The starting design was a 63-residue minibinder against the bacteriophage lambda NinG protein from Pasteurellaceae.

Target sequence: MLNKVRSKKCKICENEFTPRNSLQKCCSMECALIFAKQSKAEAEQKANNKRKKAFKEENKTLNALTQEAQAAVNKYIRLRDEGKTCISCGVPLVREGFGGGFDAGHYRSRGSAPHLRFYTLNIAGQCKRCNRYFGGNYQQFRLGLIERLGVEKVEAIEKDQRARHYSKEDLRRIKQIFNKKCKLLEKRKGLF

Starting sequence: MEELTEEEEYQQNMLNFFLSLIFDDIDLFSNEEDFELYIENAEYLAKKSGFSSFYERFKSRFL

Structure prediction before any mutation:
């Protein structure tokens, strides 16, 4: 390309000027000094923000990480079960819009069976009424699970009493994997 | 060969359970970029559990 340079807009005062070369960003030494100070301040702010974010992430509690992992799993379940019926009562499950959507309901609750809280076969799409107002509608939940999974798998969920202790890294990886599954499901569905 | 200590049984159960969370729906992943995440987590699980043979099972199943 030629050494010919077209008029540019100064980064500081926005006046048009003819640069001496293609790298010149400011119309004068005065504006160049202001630009340099501004660029340095912006770089320092970006570096500080990055450090604050990393420190915050490193110092998250086990409970906070558990909630984040659960949110990723629950989002995956809502994507998986969109277009199906409520596991308990059979009403159609529609994508969330104005007026709400449906929940990721747990067959064995997170309180009574924390070891199964991320197990996707323990979780199914459930209308808000069944999940929130009928105590999860446990007996109908079970019948729906048997229909989808078969009785052997449902009994395995019921018999699983093995304690499972998730480390902070386990929880970060669960979140990472389920966020990726959500992204891939959204791609398959044409939502992104 | 199947005599595992209680700790080894716990670690094997955790490994298998984690596998069911991570590698179900493997068919969602159709390119090398997608598989990097699975391989990274398989290596993490192998290191955590002490079961180096996990990598060989994963490799034979998916690669």
């Amino acid at each position: 390309m030629l050494n010919k340079v077209r008029s540019k807009k100064c980064k500081i005062c926005e006046n048009e000027f003819t640069p001496r070369n293609s790298l010149q960003k400011c119309c004068s030494m005065e504006c160049a000094l202001i630009f340099a100070k501004q660029s340095k301040a912006e770089a320092e702010q970006k570096a500080n923000n990055k450090r604050k974010k990393a420190f915050k992430e490193e110092n998250k509690t086990l409970n906070a990480l558990t909630q984040e992992a659960q949110a990723a799993v629950n989002k995956y379940i809502r994507l998986r079960d969109e277009g199906k019926t409520c596991i308990s009562c059979g009403v159609p499950l529609v994508r969330e819009g104005f007026g709400g959507g449906f929940d990721a309901g747990h067959y064995r609750s997170r309180g009574s069976a924390p070891h199964l809280r991320f197990y996707t076969l323990n979780i199914a799409g459930q209308c808000k009424r069944c999940n929130r107002y009928f105590g999860g509608n446990y007996q109908q939940f079970r019948l729906g699970l048997i229909e989808r999974l078969g009785v052997e798998k449902v009994e395995a969920i019921e018999k699983d009493q093995r304690a499972r202790h998730y480390s902070k890294e386990d929880l970060r990886r669960i979140k990472q994997i389920f966020n990726k599954k959500c992204k891939l499901l959204e791609k398959r569905k044409g939502l992104f | 060969m199947e005599e595992l200590t209680e700790e080894e049984e716990y670690q094997q159960n955790m490994l298998n359970f984690f596998l069911s969370l991570i590698f179900d729906d493997i068919d969602l992943f159709s390119n090398e970029e997608d598989f990097e995440l699975y391989i990274e987590n398989a290596e993490y699980l192998a290191k955590k559990s002490g079961f180096s043979s996990f990598y060989e099972r994963f490799k034979s199943r998916f690669l």

Two binder helices and their connecting loop met a largely helical site. On the first helix, Phe17 lay against target Tyr119, Arg164 and Tyr166, while Phe18, Leu21 and Ile22 covered target Ile174, Phe178 and Ile177, respectively. Loop residues Leu28 and Phe29 rested on target Leu184. On the second helix, Asn41 hydrogen-bonded to target Arg173, and Tyr44 and Lys48 engaged target Asp170.

All structures and outcomes were computational predictions, assessed at the interface rather than measured. Throughout, residues numbered up to 63 are the binder's, and higher numbers are the target's.

## Mutant 1

The Phe17→Glu mutant was predicted to lose affinity for the target. It could not be placed reliably, and the starting sequence remained the working design. A carboxylate may have been costly to bury where the ring had met Tyr119 and Tyr166, even with Arg164 nearby.

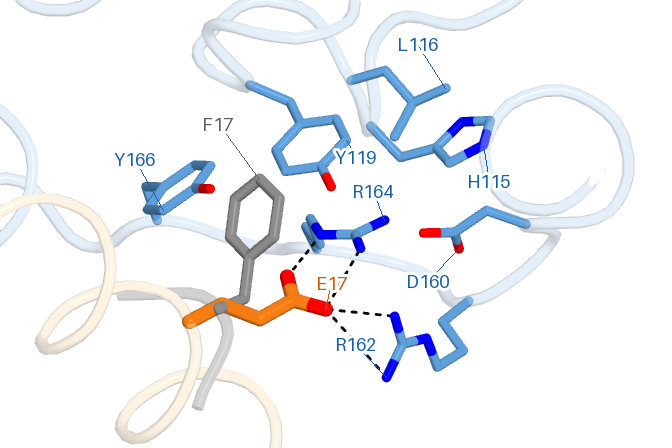
Phe17→Glu near target Tyr119, Arg164 and Tyr166, with the old side chain gray, the new one orange and target residues blue. Each close-up shows one of several predicted models, with close polar atoms joined by dashes; the discussion ignores those that don't recur across predictions.

## Mutant 2

Ser20→Asp/Asp24→Trp/Tyr44→Arg was modelled as a worse binder than the working design. Its position on the target was uncertain. Previously, Ser20 had grazed Tyr119, the Asp24 backbone had bonded to Lys181, and Tyr44 had lain against Glu169 and Arg173. Arg44 may have been repelled by Arg173, although no substitution was tested separately.

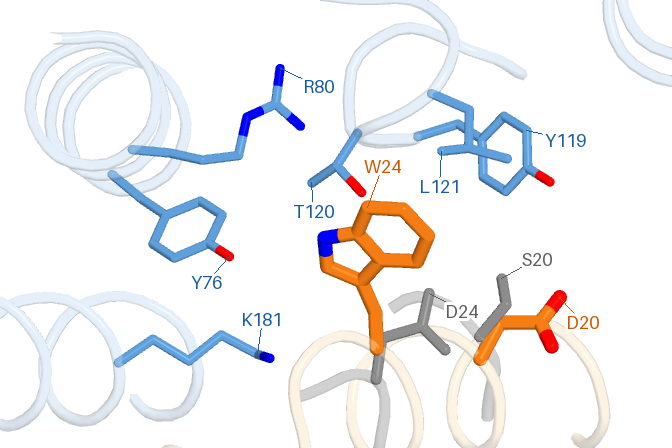
Asp24→Trp and Ser20→Asp near target Tyr76, Tyr119 and Lys181.

## Mutant 3

For predicted binding, Phe29→Leu was strongly beneficial, and this mutant became the working design. Leucine kept the contact with Leu184 and added Lys181. Elsewhere, Phe18 reached Arg173 and Glu33 reached Leu184. Leu28 traded packing against Leu184 and Arg188 for a backbone hydrogen bond to Arg188, and Asp25 lost its bond to Tyr76. The gain may have reflected a resettling of the loop more than a need for leucine itself.

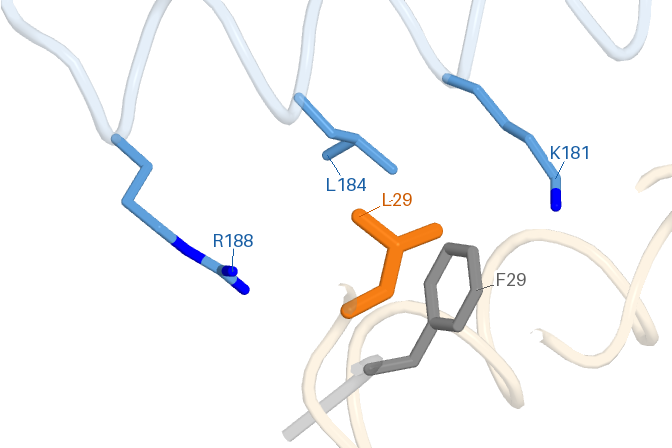
Phe29→Leu near target Lys181, Leu184 and Arg188, with the old binder superimposed on the new pose.

## Mutant 4

The Glu40→Gly mutant was predicted to lose much of its affinity. A salt bridge to Lys180 gave way to a marginal contact with Arg173, and packing against Lys181, Leu184 and Leu185 thinned despite new polar contacts from the loop. Glycine's flexibility may also have weakened the second helix.

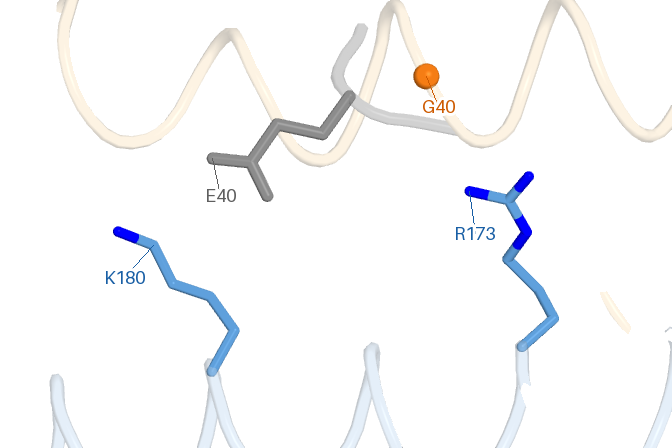
Glu40→Gly near target Arg173 and Lys180.

## Mutant 5

Phe18→Val/Glu36→Lys/Leu37→Glu was computed to be a far worse binder than the working design. No reliable complex emerged. Phe18 had spanned Asp170, Arg173, Ile174 and Ile177, Glu36 had paired with Lys180, and Leu37 had covered Lys180, Lys181 and Leu184. Shrinking the first, reversing the charge of the second and charging the third could each have contributed.

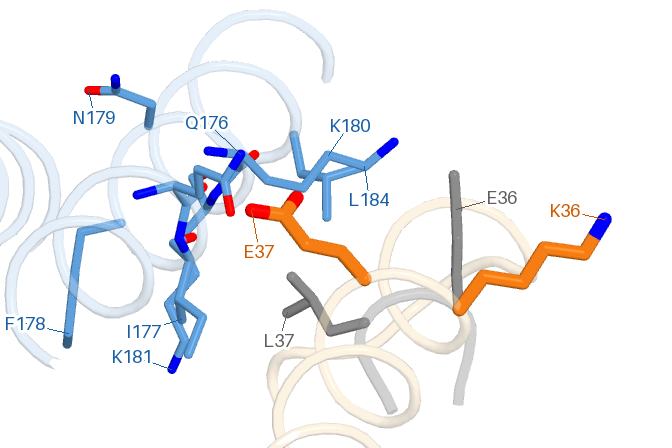
Leu37→Glu and Glu36→Lys near target Lys180, Lys181 and Leu184, with the mutant superimposed on the earlier pose.

## Mutant 6

For modelled binding, Phe17→Val/Ile22→Leu/Glu40→Pro was very harmful. Val17 retained Arg164 but lost the aromatic contacts with Phe118, Tyr119 and Tyr166. Leu22 left Ile177 and only brushed Lys181. Pro40 gave up the Lys180 salt bridge and, lacking a backbone amide hydrogen, probably strained its helix. These costs could not be separated.

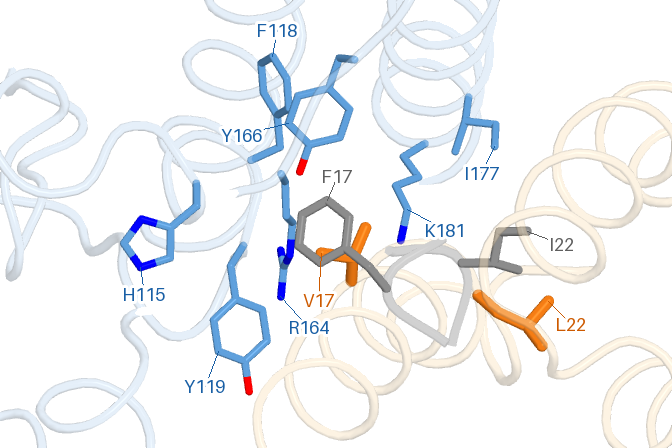
Phe17→Val and Ile22→Leu near target Tyr119, Arg164, Tyr166 and Ile177.

## Mutant 7

The Phe18→Leu/Ile22→Asp/Asn41→Gln mutant was expected to suffer a large loss of affinity. Its binding mode was unresolved. All three original residues had touched Ile177, and Asn41 had also bonded to Arg173. Less bulk and a new charge over this hydrophobic patch were plausible causes, as was a longer amide at position 41.

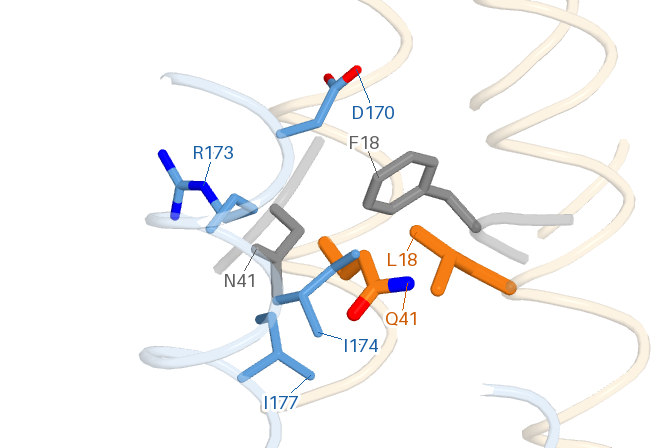
Phe18→Leu and Asn41→Gln near target Arg173, Ile174 and Ile177.

## Mutant 8

Asp34→Tyr was predicted to be a better binder than the working design and was carried forward. In this background, neither residue touched the target consistently. Asp25 regained its hydrogen bond to Tyr76, while Leu29 lost Lys181. Direct contacts did not explain the improvement.

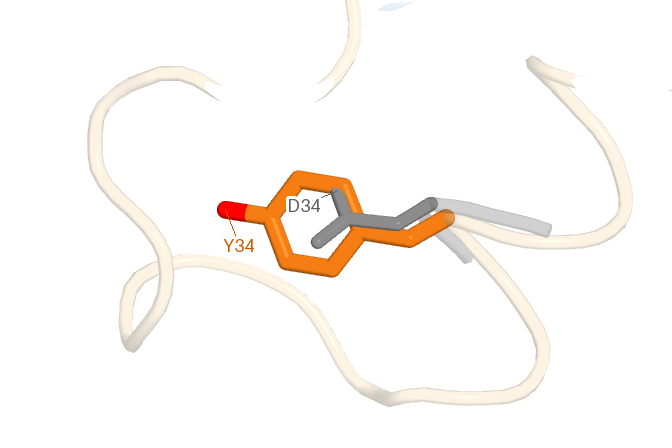
Asp34→Tyr, with no target residue near enough to be drawn.

## Mutant 9

For computed binding, Leu28→Gly was inconsequential, and the working design stood. Side-chain contacts with Tyr76, Arg80 and Leu185 disappeared, but the backbone hydrogen bond to Arg188 survived and Leu29 recovered Lys181. The backbone therefore seemed to matter more here than the side chain.

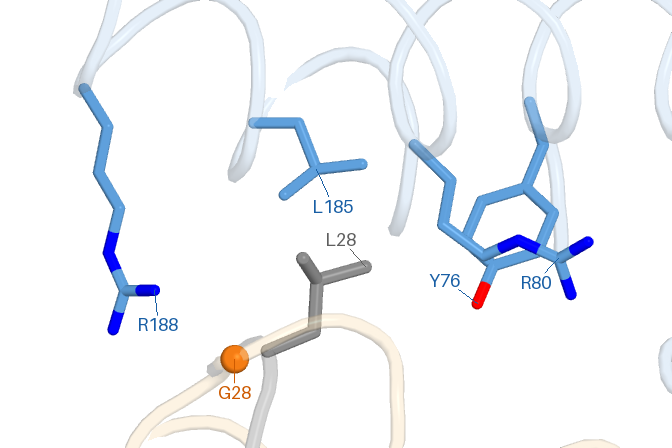
Leu28→Gly near target Tyr76, Arg80, Leu185 and Arg188.

## Mutant 10

The Phe18→Glu/Phe23→Gln/Leu29→Val mutant was predicted to lose affinity sharply. It found no dependable placement. Glu18 would have put a negative charge where the ring had met acidic Asp170 and nonpolar Ile174 and Ile177. Shortening Leu29, which had touched Leu184, may have added to the loss. Phe23 had made no lasting target contact, although it may have supported the fold.

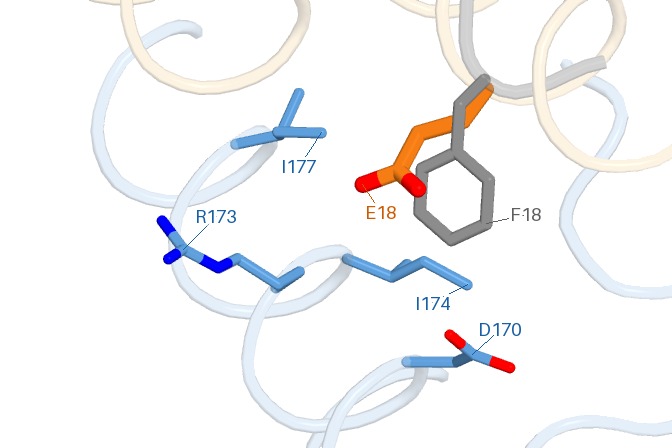
Phe18→Glu near target Asp170, Arg173, Ile174 and Ile177.

## Mutant 11

Phe17→Tyr/Ser20→Val/Tyr44→Lys was modelled as a much worse binder than the working design. Tyr17 kept the ring contacts and added a hydrogen bond to Tyr166, and Val20 settled against Tyr119. However, Lys44 lost the bond to Asp170 and brought a positive charge close to Arg173, while Asn13 lost its bond to Arg164. Repulsion would fit the Arg44 mutant as well, but was isolated in neither case.

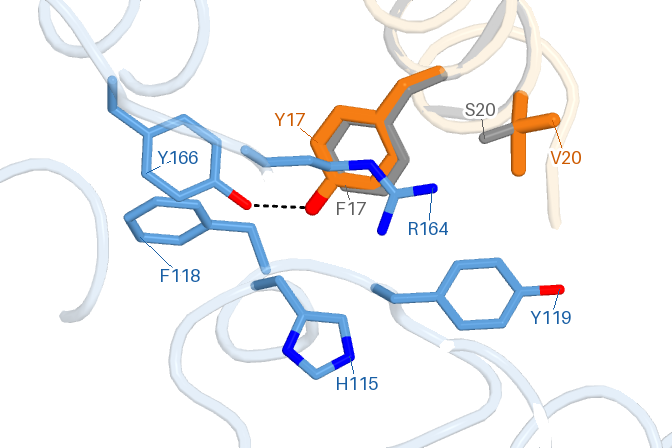
Phe17→Tyr and Ser20→Val near target Tyr119, Arg164 and Tyr166.

## Mutant 12

For predicted binding, the reversion Leu29→Phe made little difference, so leucine stayed. The ring kept Leu184 and added Tyr76, Lys181 and Leu185. Elsewhere, the Glu40 backbone gained a bond to Arg173 and Asp24 lost one to Thr120. Leucine's earlier advantage apparently depended on the background, which now included Tyr34.

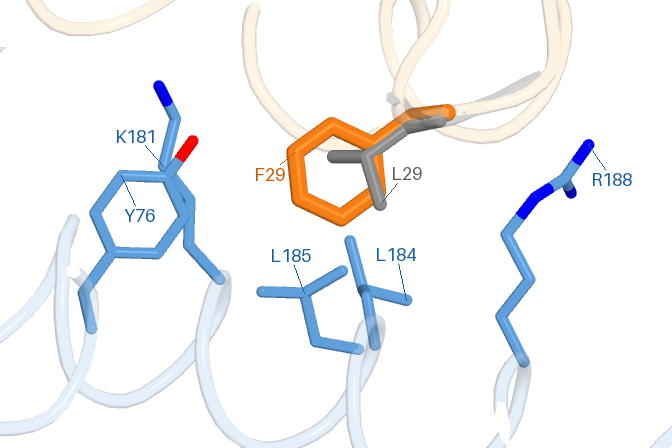
Leu29→Phe near target Tyr76, Lys181, Leu184 and Leu185.

## Mutant 13

The Glu40→Asn mutant was expected to keep roughly the affinity of the working design, and was not adopted. Asparagine lost the Lys180 salt bridge and only skimmed Arg173. Loss of that bridge alone was thus unlikely to explain the glycine result.

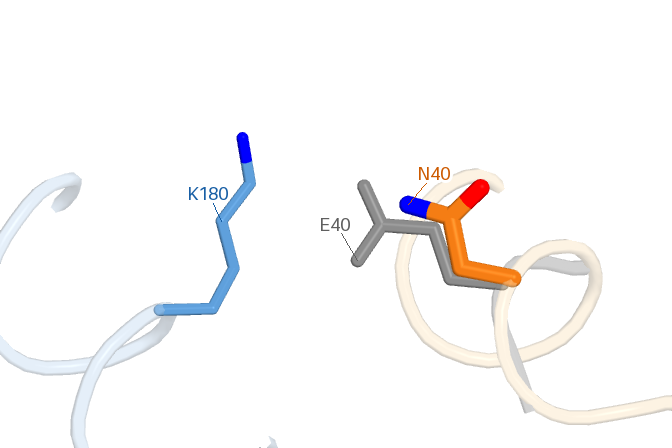
Glu40→Asn near target Lys180.

## Mutant 14

Glu40→Gln was computed to be a far worse binder than the working design. Glutamine also lost the salt bridge, making faint contact with Arg173 and Gln176. This time the loop contacts shifted: Asp25 left Tyr76 for Arg188, and Leu28 left it for Lys181 and Leu184. The Ile22 backbone lost its bond to Lys181 too. This rearrangement may have been the cost, but local contacts did not show why two similar amides differed so much.

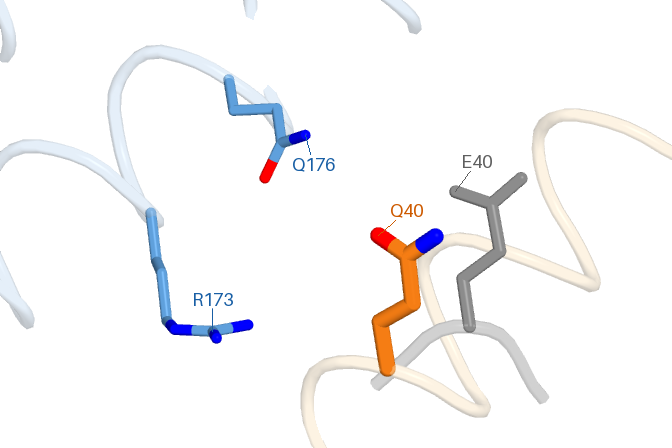
Glu40→Gln near target Arg173 and Gln176, with the old binder superimposed on the new pose.

## Mutant 15

For modelled binding, Met14→Val was harmful. Methionine had reached Arg164 and Tyr166, whereas valine made no persistent contact. Leu21 gained Phe118, but Phe18 lost Arg173 and the Leu28 backbone lost Arg188. The branched side chain was probably too short to span the gap.

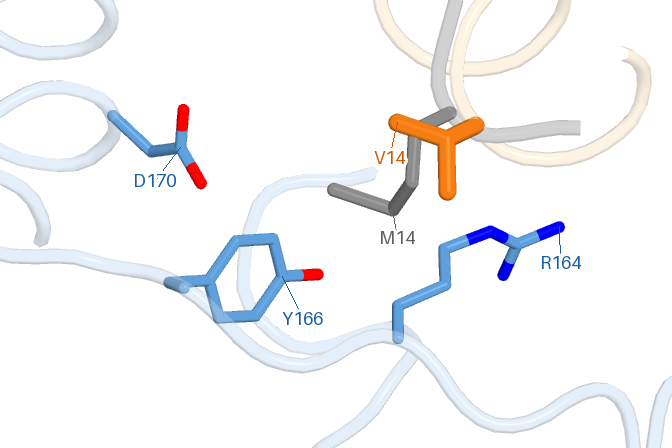
Met14→Val near target Arg164, Tyr166 and Asp170.

## Mutant 16

The Phe17→Asn/Leu28→Gly/Tyr44→Phe mutant was predicted to gain affinity and became the working design. Asn17 gave up Tyr119 but stayed against Arg164 and hydrogen-bonded to Tyr166. Phe18 now reached Tyr166 and Leu21 reached Phe118, perhaps compensating for the missing ring. Gly28 preserved the backbone bond to Arg188, and Phe44 remained against Glu169 and Arg173 without bonding to Asp170. Asn13, Ile22 and Asp24 each lost a hydrogen bond. Because Leu28→Gly alone had been neutral, the gain probably involved position 17, position 44 or the combination.

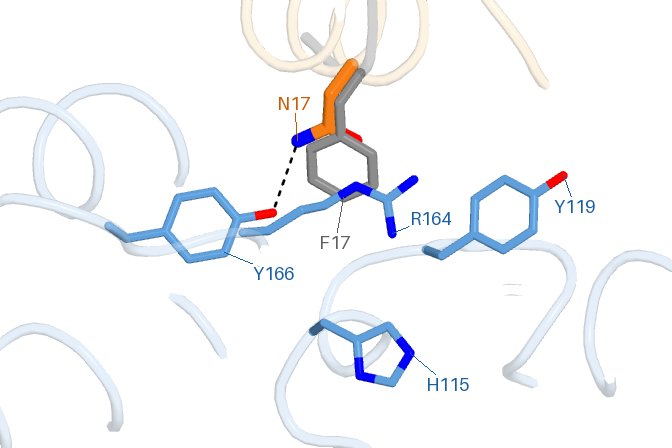
Phe17→Asn near target Tyr119, Arg164 and Tyr166.

## Final design and target preferences

Mutant 16 was the best design overall, with far better predicted binding than the start. It carried Phe17→Asn/Leu28→Gly/Phe29→Leu/Asp34→Tyr/Tyr44→Phe.

Final sequence: MEELTEEEEYQQNMLNNFLSLIFDDIDGLSNEEYFELYIENAEFLAKKSGFSSFYERFKSRFL

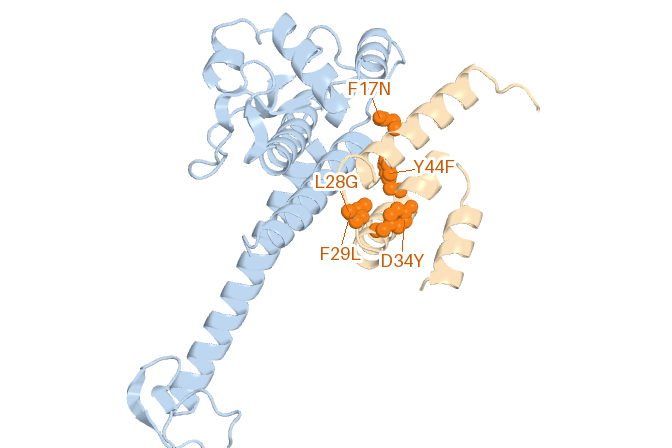
The final complex, with the target pale blue, the binder pale orange and side chains that differ from the start as orange spheres.

The predictions favored a hydrophobic face on the first helix: a long side chain at 14 reaching target Arg164 and Tyr166, and Phe18, Leu21 and Ile22 covering target Ile174, Ile177 and Phe178. Position 17 accepted phenylalanine or, alongside other substitutions, a neutral hydrogen-bonding asparagine. In the final loop, Asp25 engaged target Tyr76, Arg80 and Thr120, Ile26 covered target Leu184 and Leu185, and the backbone held target Arg188, with no side chain needed at 28.

On the second helix, the favored arrangement had glutamates at 33, 36 and 40 facing target Arg188 and Lys180, although asparagine was tolerated at 40. Asn41 and an uncharged aromatic ring at 44 met target Arg173, and Lys48 paired with target Asp170. Tyrosine was preferred to aspartate at 34, apparently for indirect reasons.

The predictions disfavored valine at 14, glutamate at 17, and glycine or glutamine at 40. On the weaker evidence of combined substitutions, they also argued against smaller residues at 18, acids at 18, 22 or 37, proline at 40, and positive charges at 36 or 44.